The target is an N-acetylmuramoyl-L-alanine amidase from Bacillales.

Target sequence: MGARVRYTSSDVDLLARLMRGEAQAEGEKGMLTVGAVVINRAVVRCSDFKNVNNINDVIYHYMNGDAMFDAILEPDFYQKSRERERRLAEQTIKGWREWPSKYSLWYFNPWGPTSQACPAMWYGQPLAGTWKNHCFYQPTSAECAEIYR

Starting minibinder sequence: MSKVEKIIEKLSPRPRKAFVRFLIQFGEGEEVDPKTFLEFLKTQIKTTKDPELRKAYIEVYELLSKDEEEFRKFLKNLKEGLKKFLKKYPEDAQ

All structures and binding effects described here are computed, and experiments would be needed to confirm them.

## Variant 1: F26R

As long as F26R is included, the binder is predicted to fall far short of the starting design. The binder's Phe26, in helix 2, rests against the target's Pro75 and Tyr78, whereas the arginine variant has no reliable bound arrangement. A flexible, charged side chain is probably a poor partner for those largely nonpolar rings. Phe26 stays.

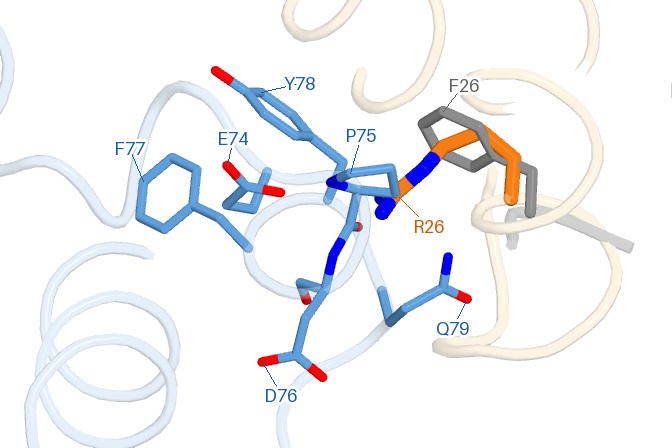
F26R laid onto the earlier design's pose, with the old side chain in gray, the new one in orange and target residues, including Pro75 and Tyr78, in blue. In every panel, a dashed line is a polar contact in that particular model; a bond that most other predictions lack is treated as absent in the text.

## Variant 2: F22Y

When F22Y is applied, predicted binding strengthens greatly. The binder's Phe22, also in helix 2, lies against the target's Pro75. Tyrosine preserves this contact and adds a hydrogen bond to the backbone of the target's Leu73. Since the side chains differ only by a hydroxyl group, that bond is the likely source of the gain. F22Y is carried forward.

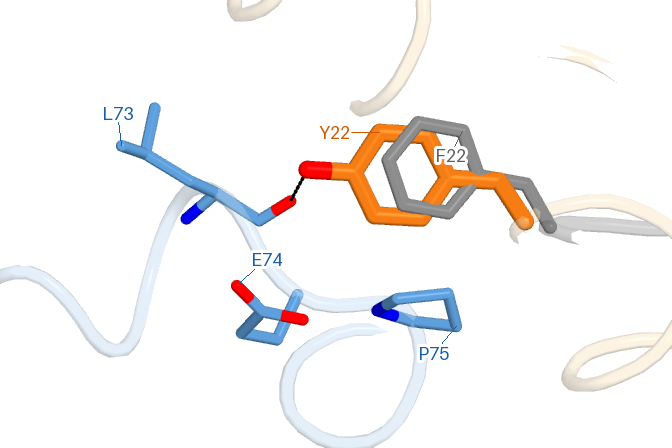
F22Y beside the target's Leu73, Glu74 and Pro75.

## Variant 3: T47W

Following T47W, computed binding drops far below that of the best design so far. The binder's Thr47, in helix 3, touches the target's Tyr62 and Leu73. Tryptophan keeps both contacts, forms a hydrogen bond to Tyr62 and reaches the target's Gly65, Asp66 and Ala67. These added contacts do not explain the loss, although the bulky indole may be difficult to accommodate beside this target loop. Thr47 is retained.

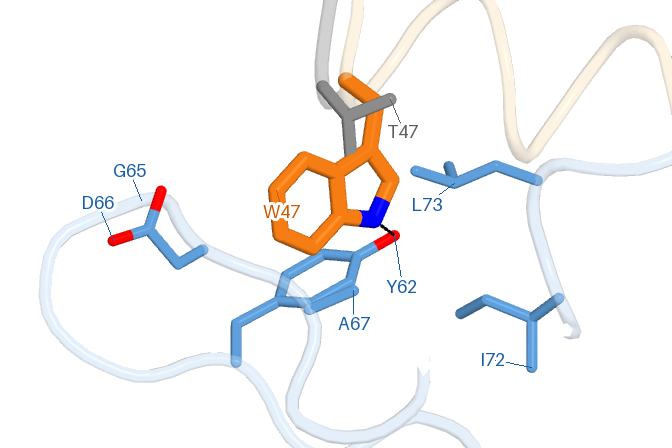
T47W with the target's Tyr62, Gly65, Asp66, Ala67 and Leu73.

## Variant 4: Q25H

By the model's reckoning, the Q25H variant is a much weaker binder than the best design so far. Both glutamine and histidine contact the target's Pro75 from helix 2. Elsewhere, the binder's Tyr22 loses its hydrogen bond to the target backbone at Leu73, while the binder's Thr36 gains one at Tyr78. The rigid imidazole may shift the way the helix sits, making for an unfavorable exchange. Gln25 stays.

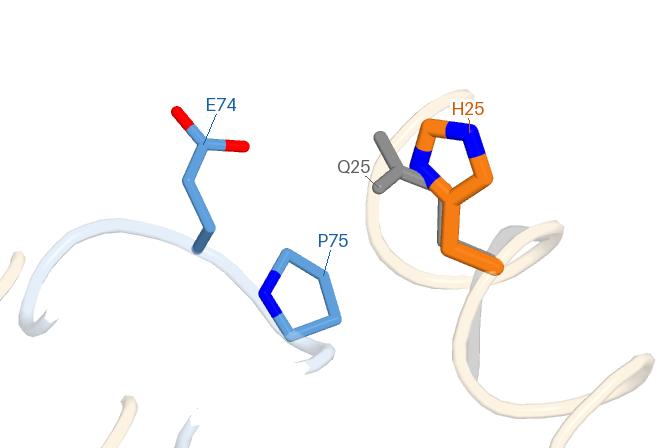
Q25H next to the target's Glu74 and Pro75.

## Variant 5: T43F

T43F seems to diminish predicted affinity sharply. From helix 3, the binder's Thr43 nestles against the target's Ile72 and Leu73 and forms a hydrogen bond with its Tyr78. With phenylalanine, the binder cannot be placed on the target with confidence. The substitution removes a hydroxyl and adds a large ring, so lost hydrogen bonding and crowding are both plausible causes. Thr43 is kept.

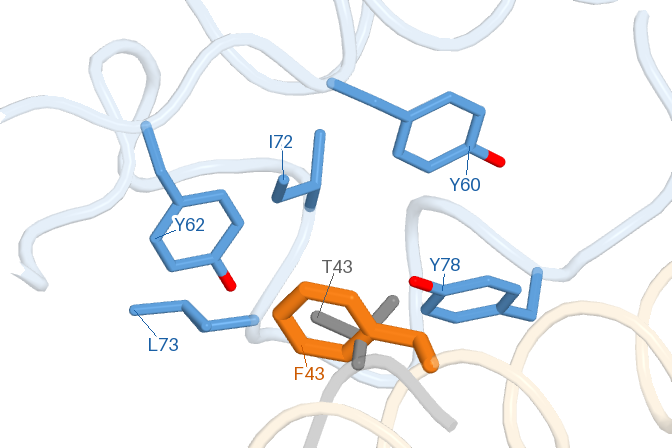
T43F among the target's Tyr60, Tyr62, Ile72, Leu73 and Tyr78.

## Variant 6: F40M

There is reason to expect that F40M makes binding to the target much weaker. The binder's Phe40, in helix 3, meets the same target rings as Phe26, those of Pro75 and Tyr78. Methionine is also hydrophobic, yet gives no dependable model of the complex. This suggests that the flat, rigid shape of phenylalanine matters along with its nonpolar character. Phe40 remains.

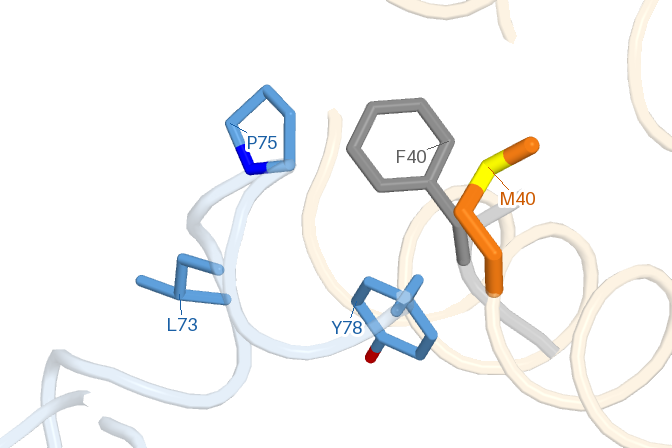
F40M with the target's Leu73, Pro75 and Tyr78.

## Variant 7: G29Y

With G29Y included, the binder is predicted to outbind the best design so far. Gly29, in a binder loop, only grazes the target's Gln79, while tyrosine supplies a ring that rests against it. The binder's Thr36 also gains a hydrogen bond to the backbone of the target's Tyr78, and the backbone of the binder's Glu30 loses one to Gln79. The added contact surface plausibly tips the balance. G29Y is carried forward with F22Y.

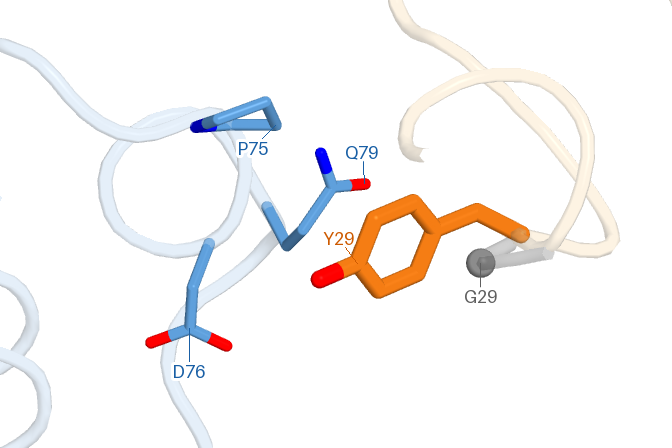
G29Y near the target's Pro75, Asp76 and Gln79.

## Variant 8: Y29K

When Y29K is applied, binding is expected to weaken. Lysine still lies against the target's Gln79, as the binder's Tyr29 does, and the binder's Thr47 gains a hydrogen bond to the target's Tyr62. The contacts alone therefore do not account for the decline. A flexible chain may cover the glutamine less effectively than an aromatic face. Tyr29 stays.

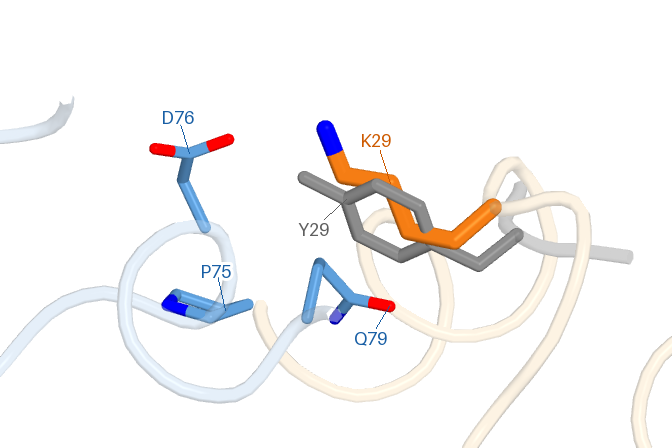
Y29K with the target's Pro75, Asp76 and Gln79.

## Variant 9: T47H

Following T47H, modelled binding is reduced. The binder's Thr47 touches both Tyr62 and Leu73 of the target, but histidine keeps only the Leu73 contact. Taken with T47W, this suggests that a compact side chain fits here better than a ring, whether the ring adds contacts or loses them. Thr47 is again retained.

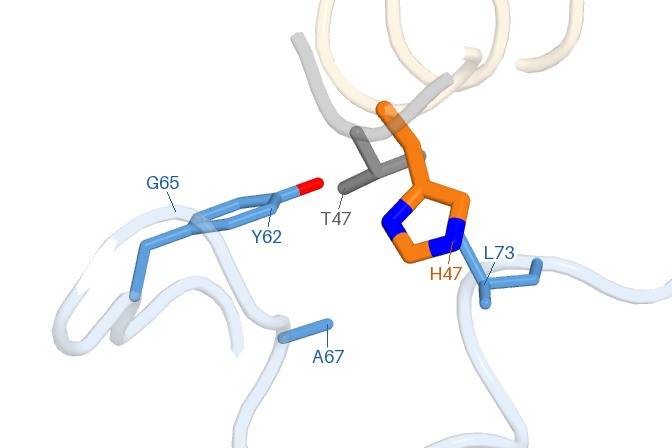
T47H beside the target's Tyr62, Gly65, Ala67 and Leu73.

## Variant 10: E31S

By the model's reckoning, the E31S variant is about as good a binder as the best design so far. In this binder loop position, glutamate and serine alike make only glancing contact with the target's Gln79. A residue so peripheral probably contributes little through either its length or its charge. The substitution is not adopted.

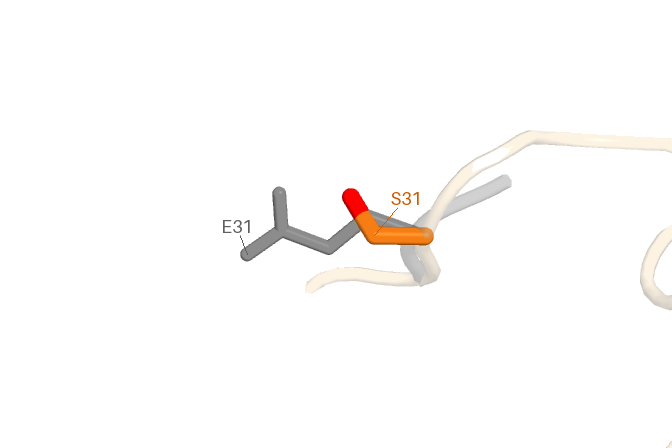
E31S, with no target residue close enough to be drawn.

## Variant 11: F26L

F26L appears to cut computed affinity severely. The binder's Phe26 sits against the target's Pro75 and Tyr78, and with leucine in its place the binding geometry becomes uncertain. Because leucine is nonpolar, the charge introduced by F26R cannot be the only difficulty at this position. Both results point to a need for the reach and broad face of the aromatic ring. Phe26 is kept.

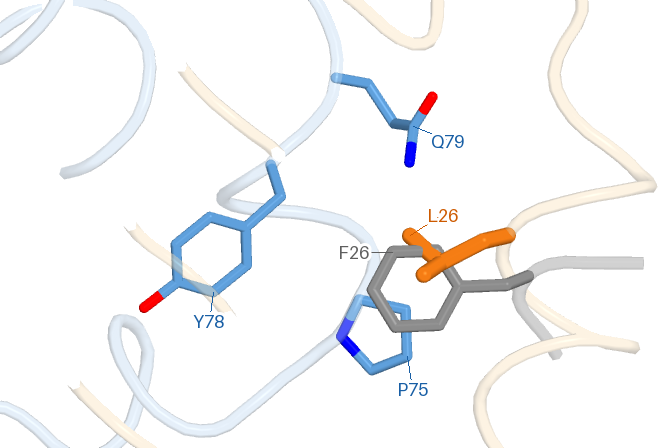
F26L with the target's Pro75, Tyr78 and Gln79.

## Variant 12: K49I

There is reason to expect that K49I makes binding weaker. Lys49, in a binder loop, forms a salt bridge with the target's Asp66. Isoleucine, shorter and uncharged, has no lasting contact with the target, and the binder's Tyr22 also loses its hydrogen bond to the backbone of the target's Leu73. The charge pair may help hold the wider interface in register. Lys49 stays.

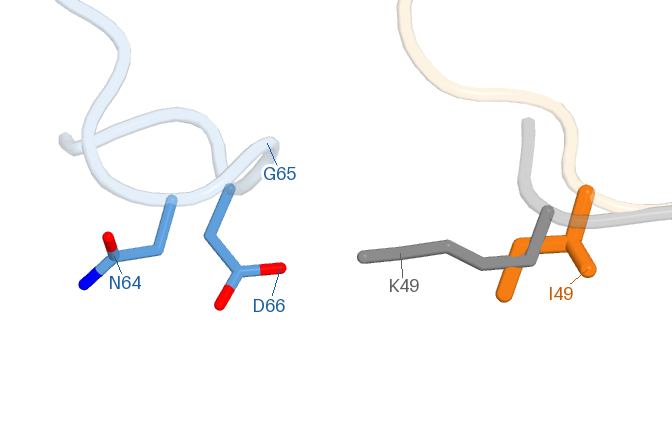
K49I near the target's Asn64, Gly65 and Asp66.

## Variant 13: F40V

As long as F40V is present, the binder is predicted to underperform the best design so far by a wide margin. The binder's Phe40 spans the target's Pro75 and Tyr78, whereas the valine variant finds no convincing placement. Valine is probably too short to fill this space and, like methionine, offers no flat surface to the target's rings. Phe40 is retained.

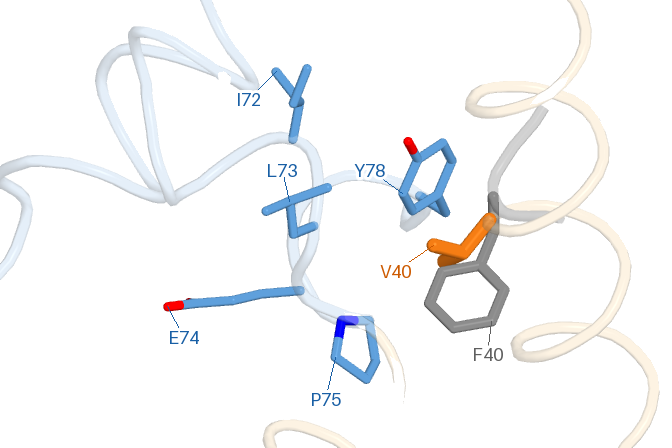
F40V among the target's Ile72, Leu73, Glu74, Pro75 and Tyr78.

## Variant 14: E39L

When E39L is applied, the modelled hold on the target weakens. The binder's Glu39, in helix 3, leans against the target's Tyr78, and leucine does the same, so the contacts leave the result unexplained. Glutamate may be better suited to a partly exposed position, where its methylene groups can touch a ring while its carboxylate stays in water. Glu39 remains.

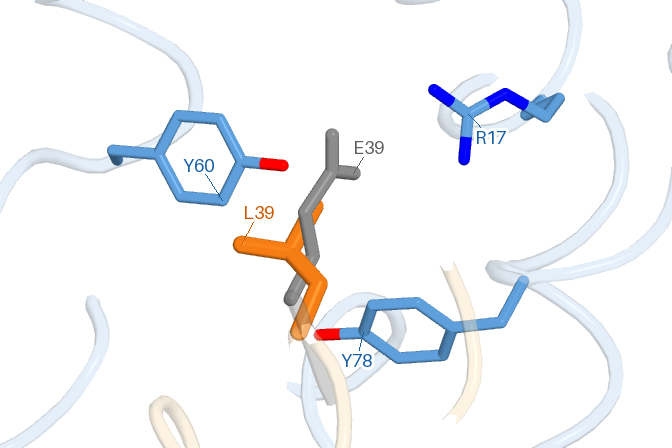
E39L with the target's Arg17, Tyr60 and Tyr78.

## Variant 15: T36L

Following T36L, predicted binding is enhanced. The binder's Thr36, in helix 3, touches the target's Tyr78 and forms a hydrogen bond to its backbone. Leucine gives up the bond but extends across the target's Tyr78, Gln79 and Lys80. The binder's Asp33 now also meets Lys80 and forms a salt bridge with it. Broader packing and the new charge pair together appear to outweigh the lost bond. T36L is carried forward with F22Y and G29Y.

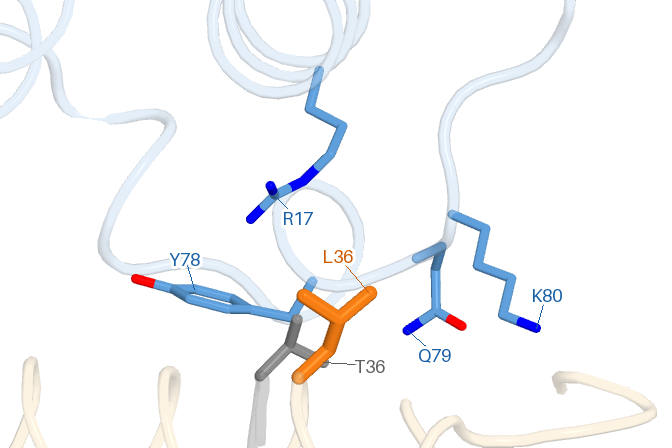
T36L beside the target's Arg17, Tyr78, Gln79 and Lys80.

## Variant 16: F40V in the Leu36 background

By the model's reckoning, F40V in this background gives a far weaker binder than the best design so far. Replacing the binder's Phe40 again removes the ring that meets the target's Pro75 and Tyr78, and again no well-defined complex emerges. The extra packing from the binder's Leu36, about one helical turn away, apparently cannot compensate. Phe40 stays.

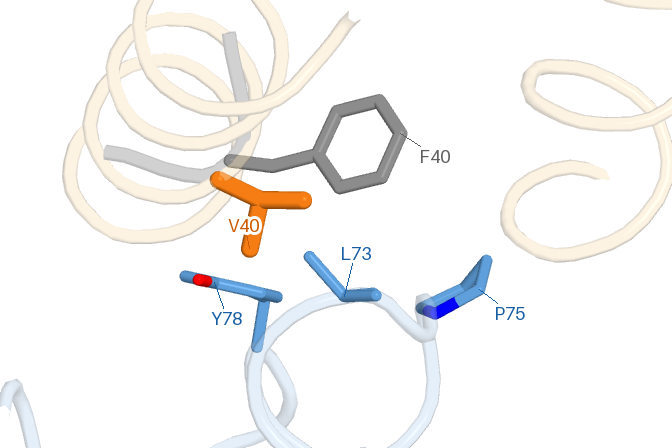
F40V laid onto the earlier design's pose, with the target's Leu73, Pro75 and Tyr78.

## Variant 17: Y29W

Y29W seems to leave predicted affinity essentially intact. In the best design so far, the binder's Tyr29 rests on the target's Gln79 and forms a hydrogen bond to its Asp76. Tryptophan lacks that bond but spreads over the target's Pro75, Asp76, Tyr78 and Gln79. Meanwhile, the binder's Tyr22 and Lys49 lose their respective hydrogen bond and salt bridge to the target. The wider coverage may roughly offset these polar losses. Tyr29 is kept.

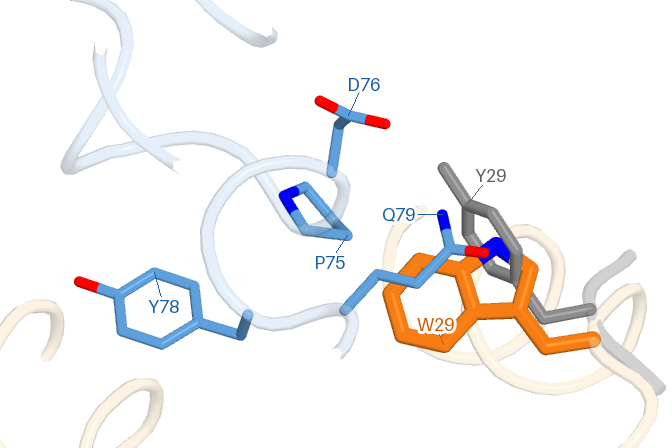
Y29W with the target's Pro75, Asp76, Tyr78 and Gln79.

## What the target asks of a binder

The best design overall is variant 15, which combines F22Y, G29Y and T36L. It is predicted to bind far better than the starting design, and its interface is modelled with confidence.

Final sequence: MSKVEKIIEKLSPRPRKAFVRYLIQFGEYEEVDPKLFLEFLKTQIKTTKDPELRKAYIEVYELLSKDEEEFRKFLKNLKEGLKKFLKKYPEDAQ

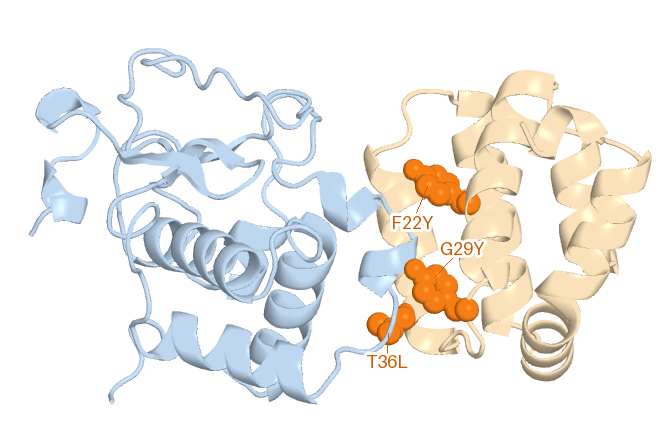
The whole final complex, with the target in pale blue, the binder in pale orange and the side chains that differ from the start as orange spheres.

The predictions favor a binder built around the target's Pro75 and Tyr78, with phenylalanines at binder positions 26 and 40 against both rings. Beside this core, they favor side chains that combine packing with a hydrogen bond: the binder's Tyr22 bonds to the target backbone at Leu73, and its small Thr43 bonds to the target's Tyr78. The binder's Gln44 also bonds to the Leu73 backbone and its Lys46 lies against the target's Tyr62, although no variant tests their importance.

Toward the edges, the favored binder has an aromatic residue at position 29 against the target's Gln79, and leucine at position 36 along the target's Tyr78 to Lys80. Complementary charges flank the site, with binder Lys49 facing target Asp66 and binder Asp33 facing target Lys80, though only the former pair is probed directly. Binder position 31 accepts either glutamate or serine.

The predictions disfavor aliphatic or charged replacements for the binder's core phenylalanines, rings in place of its Gln25, Thr43 or Thr47, and nonpolar replacements for its Glu39 or Lys49. Additional contacts alone do not ensure a gain: larger side chains are favored only where the target appears to have room for them.